User: A phenylalanine sits among leucines on the helical face of this target, a helix-turn-helix conjugative transposon-like domain-containing protein from Saccharibacillus. What does a binder need there?

Target: METQIAGASAPNVEFLKLLERSRAGDRSALMRVVELLEPDIAELSRGMQMERSDAMQTLRTELIGLVLRRPAEI

Starting 88-residue minibinder: SESLSAAVIASIRFLRLYFKAVGEIKLEEIEGDEEEKELLSRLFDIEFIEENKEEEREELSSLVDELSERYPDEFSEEFDIIRSFLSR

Predicted starting complex, target first:
Amino acid sequence: METQIAGASAPNVEFLKLLERSRAGDRSALMRVVELLEPDIAELSRGMQMERSDAMQTLRTELIGLVLRRPAEI
Amino acid sequence: SESLSAAVIASIRFLRLYFKAVGEIKLEEIEGDEEEKELLSRLFDIEFIEENKEEEREELSSLVDELSERYPDEFSEEFDIIRSFLSR
């Protein structure tokens, strides 16, 4: 069984560059990383015991923290 | 309890996206033996690590140590994450 999440390199190159820029303080890059994770944010918010928009904002806040930490610190 | 679960799941999904990008971009950029690149690609698959760590912990840990000696600057952060997964 193969993962169909495409191995096209353009989205993955963008992701790594956006992480680097985010950690260097580029707020626009940070918002782009959050945007890439929006489908996951929406999916996860359905399982939370809170109003949908509050759940999504809570998850965005958590993901911003993850982006700004080095992956090894997760 | 559900908020904590969501945060943990979000962390794992972020790491999956991170390791996918590492495998497709950073790994492709290094010079190296194709066999070693295949081994690295498998180690950079967080699902593979989770599925096999209970039964293959010692072998995977040994492989990580060997490859980290060969690529000490290229993937140090990635190896640290994998070791953390293997220790849990």

Reply: That residue is target F15. The binder lays helix 1 across it and the neighboring hydrophobic surface, while helix 4 meets target P71 and A72. All structures and binding changes here come from computation, not laboratory measurement. The starting design is the first running best.

User: Imagine a variant with the binder edits L17R and A21P. How does its affinity compare?

Reply: Predicted affinity is lower. Binder L17 rests on target F15, and A21 on target N12 and L16. The variant cannot be placed reliably, so its contacts are unknown, but proline may disrupt helix 1.

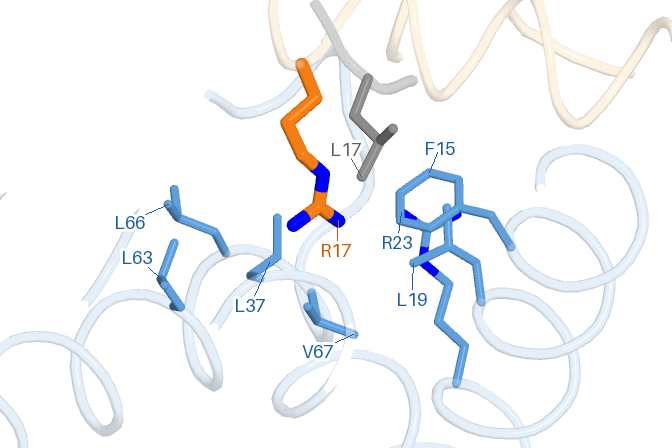
L17R near target F15 and L37, overlaid on the earlier pose, with the old side chain gray, the new one orange and target residues blue. The close-ups each come from a single predicted structure, whose polar contacts are dashed; only those that persist from model to model count as bonds in the text.

User: Is a variant with A7N, R13N, I25N and I81E better, worse or equivalent?

Reply: Worse, by prediction, with no dependable binding mode. Binder R13 forms salt bridges with target D40 and E43, while I25 and I81 make nonpolar contacts. The replacements give up both kinds of chemistry, so no single edit can be blamed.

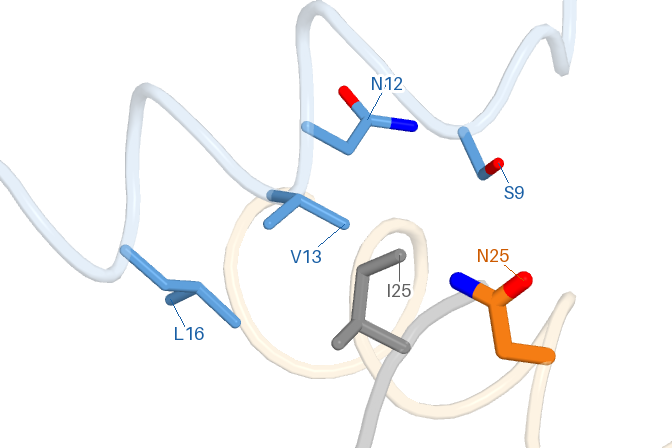
I25N near target N12, V13 and L16, overlaid on the earlier pose.

User: Do S3N, A6Y and I25L increase binding, decrease it or leave it unchanged?

Reply: Computed binding decreases, and the placement is uncertain. Binder A6 touches target M48, and I25 fits against target N12, V13 and L16. Tyrosine's bulk or leucine's different branching might fit poorly.

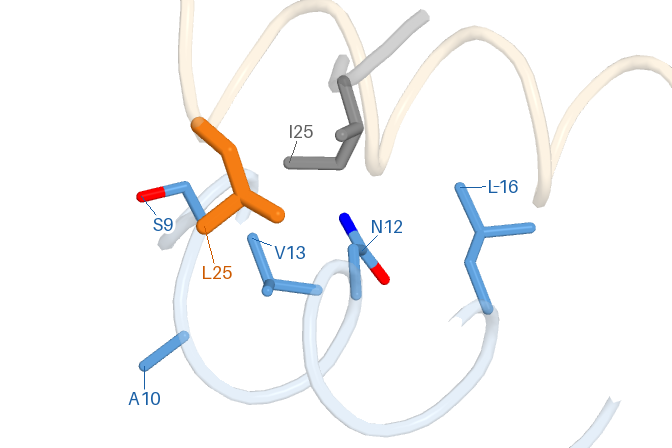
I25L near target N12, V13 and L16, overlaid on the earlier pose.

User: Should I prioritize S11I, L15Y and Y18N?

Reply: No, predicted binding falls, again without a trustworthy arrangement. Binder S11 and L15 only graze the target, but Y18 covers target L16, L19 and P71. A small, polar asparagine probably cannot replace that ring.

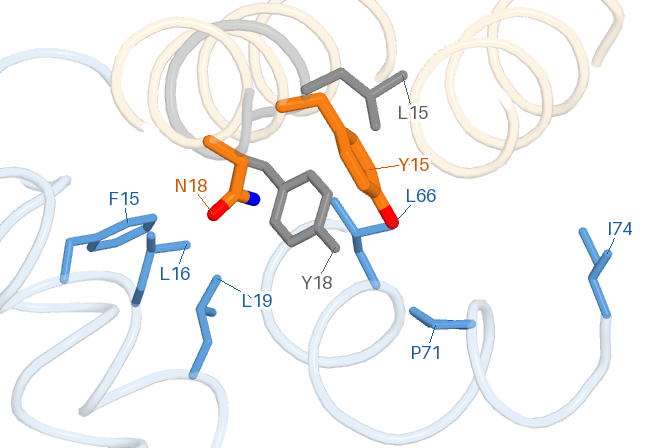
L15Y and Y18N near target L16, L19, P71 and I74.

User: How does affinity compare with L4E, A10L and S11R?

Reply: It is predicted to be higher. Binder A10 reaches only target L63, whereas leucine also reaches I41, L44 and L59, apparently filling a hydrophobic hollow. Binder R11 pairs with target E62 and leans on L66, while position 4 stays off the interface. The binder repositions, loosening I25's contacts. All three edits enter the running best, with their shares unresolved.

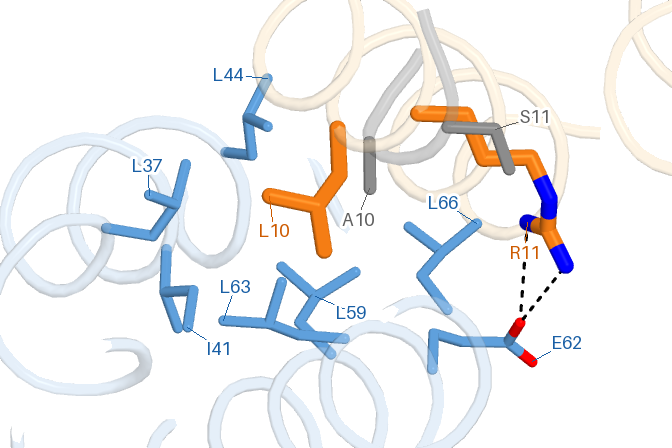
A10L and S11R near target I41, L44, L59, E62 and L63.

User: On this running best, how do you evaluate L17R with A21P?

Reply: As a far worse binder, in the prediction. Binder L17 now lies against target F15 and L37, and A21 against N12 and L16. No reliable complex emerges for the variant, and proline, lacking a backbone NH to hydrogen-bond within the helix, is again a suspect.

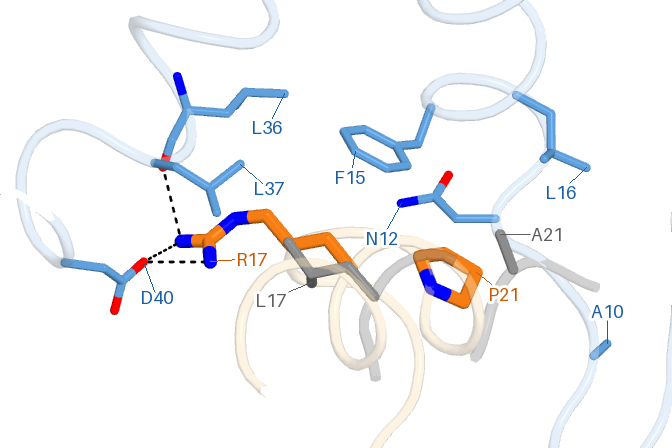
L17R and A21P near target N12, F15, L16 and L37.

User: Classify the same pair with S3I added.

Reply: Predicted binding is decreased. The binder settles differently, with I3 against target M48, M50, A55, T58 and L59. Binder R17 keeps target F15 and L37 and adds a salt bridge to D40. However, P21 loses alanine's contacts, and binder E24 loses its hydrogen bond to target N12. New contacts need not add up to a better design.

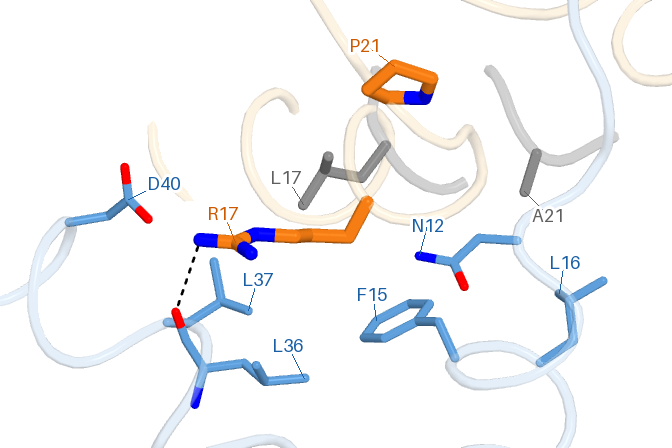
L17R and A21P near target N12, F15, L37 and D40.

User: Are A6L and R11F worth prioritizing?

Reply: No, binding is expected to fall, and the variant's position is unresolved. Phenylalanine cannot keep binder R11's salt bridge to target E62, and leucine adds bulk beside target M48. Neither is an established cause.

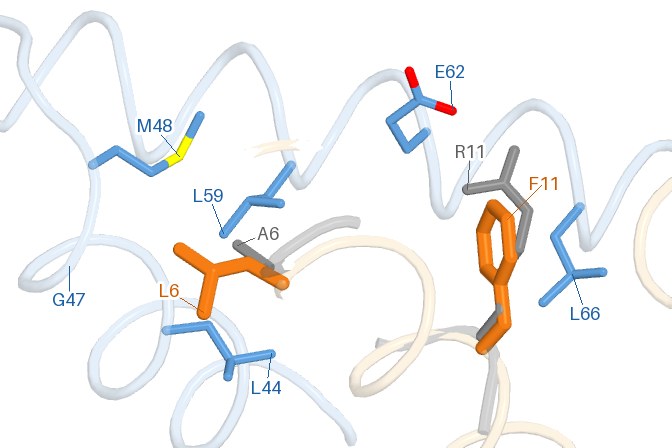
A6L and R11F near target M48, E62 and L66.

User: Suppose the variant differs only by L17R and E77D. What happens to affinity?

Reply: Modelled affinity is much higher. Arginine's long stem preserves leucine's contacts with target F15 and L37, while its charged tip pairs with D40. Binder D77 trades a salt bridge with target R69 for contact with P71, and binder R11's bridge to target E62 disappears. Both edits join the running best. Neither is isolated, but proline now looks the likelier culprit in the earlier pairings.

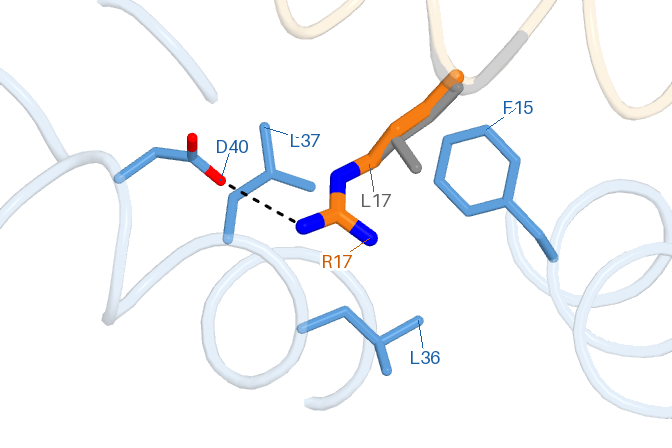
L17R near target F15, L37 and D40.

User: Evaluate E2A, R11A, R13M and F14M.

Reply: The predicted binder is far worse. Binder F14 spans target F15, L19, L37, L63, L66 and V67, while methionine retains only F15 and L63. Binder M13 cannot form salt bridges with target D40 and E43, and A11 loses touch. The binder shifts, drawing L10 away from target I41 and L59. These central losses plausibly compound.

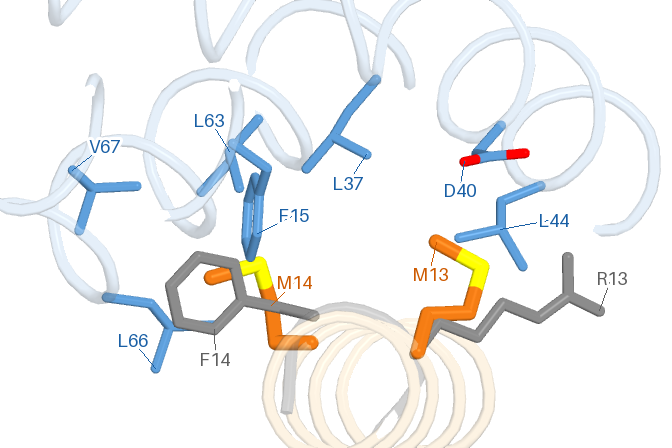
F14M and R13M near target F15, D40, L63 and L66.

User: Which way does binding move with E2G, I9E, R11Q and I49S?

Reply: Down, according to the prediction. Binder G2 loses target Q49, and Q11 keeps target L66 but loses I74. Binder E9 still meets target L44, putting a charge against a hydrophobic side chain, which may be costly. Binder position 49 makes no regular target contact, so any effect there is probably indirect.

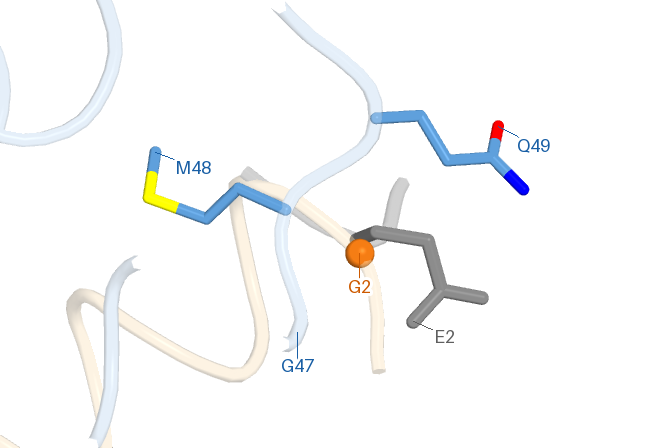
E2G near target G47, M48 and Q49.

User: Should L15P, E24A and R88E be a priority?

Reply: No, predicted binding falls sharply, with no credible placement. Binder L15 touches target I74, R88 hydrogen-bonds to that residue's backbone, and E24 hydrogen-bonds to target N12. The edits put all of these at risk and place another proline inside helix 1.

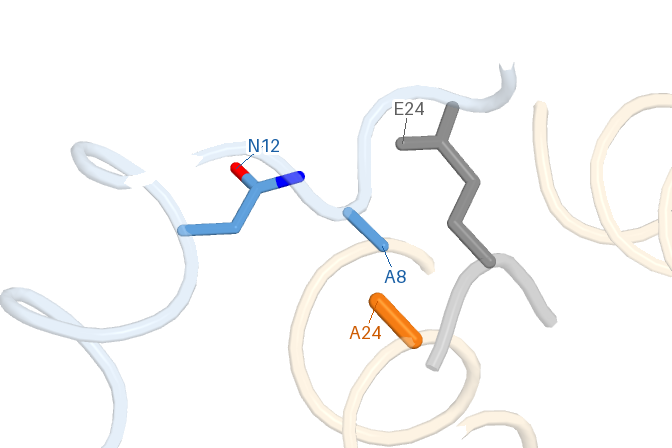
E24A near target A8 and N12.

User: Picture L10I, E24D, E56N and S84R. How does affinity compare?

Reply: Computed affinity is much lower. Binder I10 keeps only target L44, losing I41, L59, E62 and L63, perhaps because branching near the backbone limits its reach. The shorter binder D24 misses target N12. Binder R84 exchanges serine's backbone hydrogen bond with target A72 for contact with E73, and R88's bond to target I74 also goes. Binder position 56 stays clear of the target.

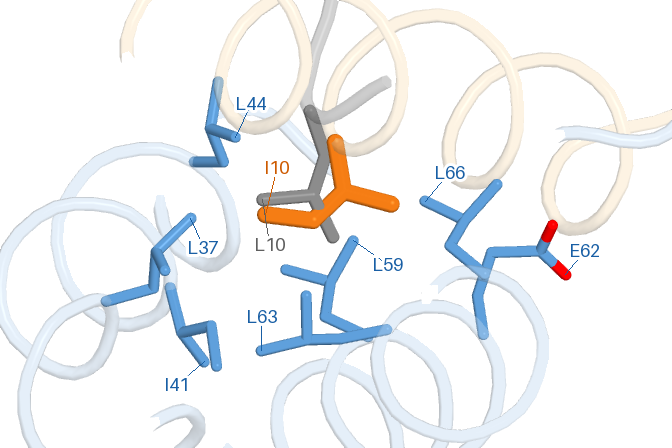
L10I near target I41, L44, L59 and L63.

User: Better, worse or equivalent with R17E, K20R and I81V?

Reply: Predicted to be worse. Binder E17 keeps target F15 but loses L37 and the salt bridge to D40, whose negative charge may now repel it. The smaller binder V81 retains target P71 but not I74, and R20 makes no lasting contact.

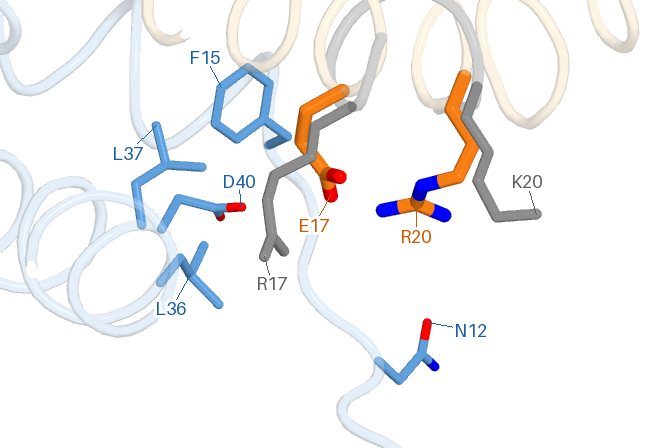
R17E and K20R near target N12, F15 and D40.

User: Classify I9F, R13H, F14S and I25Q.

Reply: Modelled binding is greatly decreased. Binder S14 only brushes the hydrophobic patch that phenylalanine covers, H13 loses the salt bridges to target D40 and E43, and Q25 keeps only target V13. Binder F9 still meets target L44. As with the methionine variant, positions 13 and 14 change together, so their costs cannot be separated.

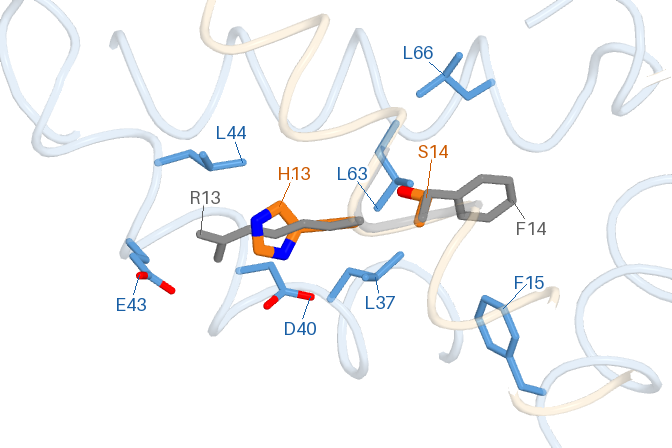
F14S and R13H near target F15, D40, E43 and L63.

User: Would you prioritize E2G, R11Q and I25V?

Reply: There is no particular reason to, as predicted binding is about unchanged and the running best stays. Binder V25, branched like isoleucine, keeps target N12, V13 and L16, and Q11 keeps L66 and I74. Binder R17's salt bridge lapses without evident cost. Since E2G and R11Q seem tolerable here, I9E or I49S more likely explains their earlier setback.

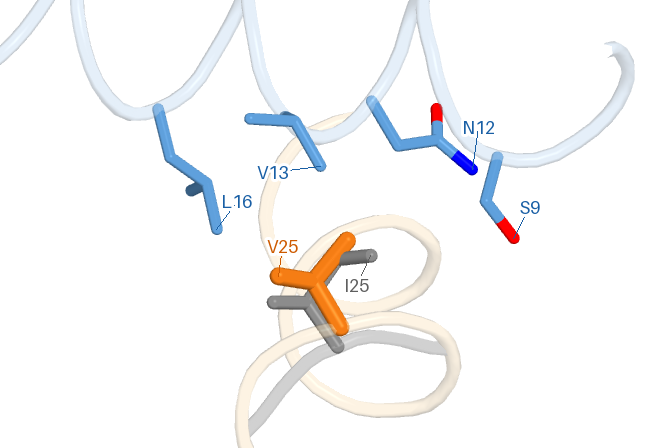
I25V near target N12, V13 and L16.

User: What about the affinity of a variant with A6K, R17K, E24K and D80E?

Reply: Predicted affinity is higher, and all four edits enter the running best. Binder K6 stretches along target L44, G47 and M48, where alanine meets only M48. Binder K17 keeps target F15 but loses L37 and the D40 bridge, K24 rests on target N12 without the hydrogen bond, and E80 eases away from target P71 and A72. The wider reach of K6 or the added positive charge near an acidic target patch may help, but the contacts do not settle it.

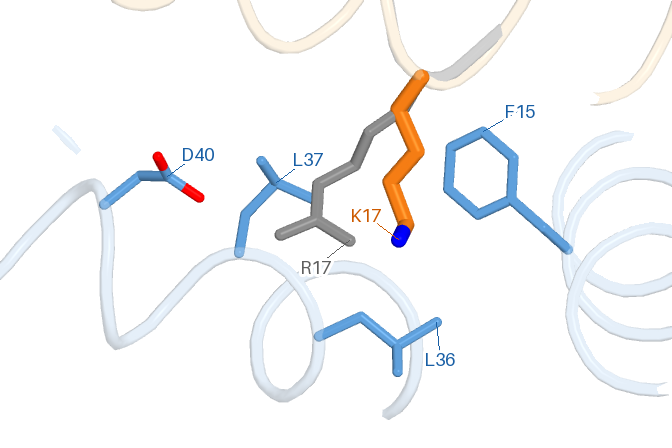
R17K near target F15, L37 and D40.

User: Evaluate L10I with A21I.

Reply: Far worse, as modelled. Binder I10 touches target D40 and L44 but again loses I41, L59, E62 and L63. Binder I21 adds target F15, while K24 loses target N12, possibly from crowding. Both L10I variants fare badly, suggesting that the hollow needs leucine's shape as well as its hydrophobicity.

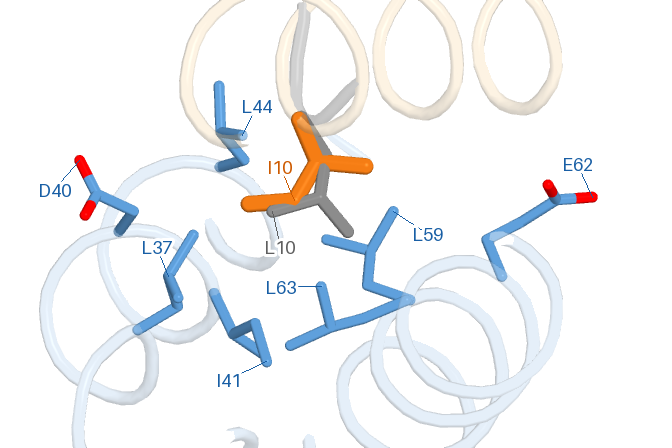
L10I near target D40, I41, L44, L59 and L63.

User: How would you classify E2Q, I25L, K26M and E80I?

Reply: As a large decrease in predicted binding. Binder L25 keeps target L16 but loses N12 and V13, M26 loses L16, and Q2 only skims Q49. Binder I80 settles against target P71, yet S84 and R88 lose their hydrogen bonds to the target backbone. The interface apparently loosens in separate places.

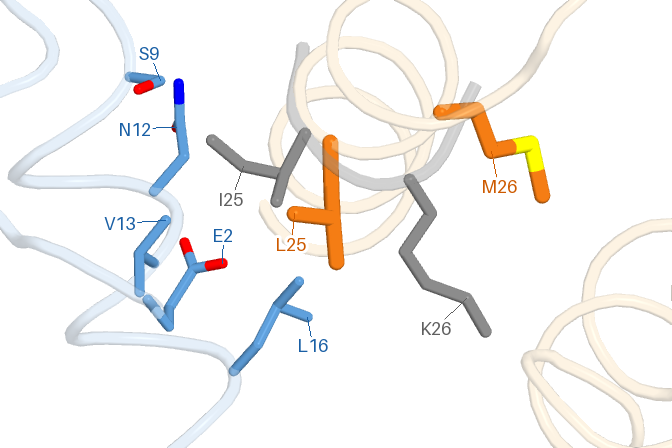
I25L and K26M near target N12, V13 and L16.

User: Which design is best overall, and what does this target want?

Reply: The best carries L4E, A6K, A10L, S11R, L17K, E24K, E77D and D80E relative to the start. It is predicted to bind far better, with a confidently modelled interface.

Final binder: SESESKAVILRIRFLRKYFKAVGKIKLEEIEGDEEEKELLSRLFDIEFIEENKEEEREELSSLVDELSERYPDEFSDEFEIIRSFLSR

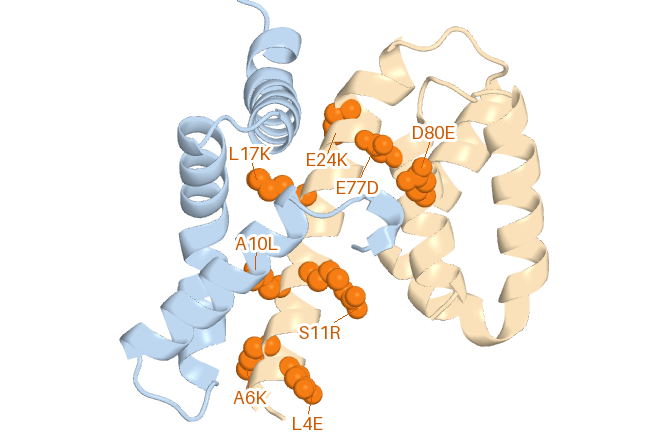
The final complex, with the target pale blue, the binder pale orange and side chains that differ from the start as orange spheres.

The predictions favor an unbroken helix 1 with a hydrophobic center: leucine at binder position 10 for target I41, L44, L59 and L63, phenylalanine at 14 for target F15, L19, L63, L66 and V67, and tyrosine at 18 for target L16 and L19. Alanine at binder 21 and isoleucine or valine at 25 suit the surface around target N12 and L16.

Around that center, they favor binder R13 facing target D40 and E43, lysine or arginine at binder 17 over target F15, and binder K6 and I9 along target L44. At the binder's other end, D77 and I81 meet target P71, while S84 and R88 hydrogen-bond to the backbone of target A72 and I74.

Because the edits come in groups, each preference is an inference. The predictions argue against proline within helix 1, isoleucine at binder 10, leucine at 25, acidic residues at 9 or 17, and giving up R13 or the aromatic rings at 14 and 18.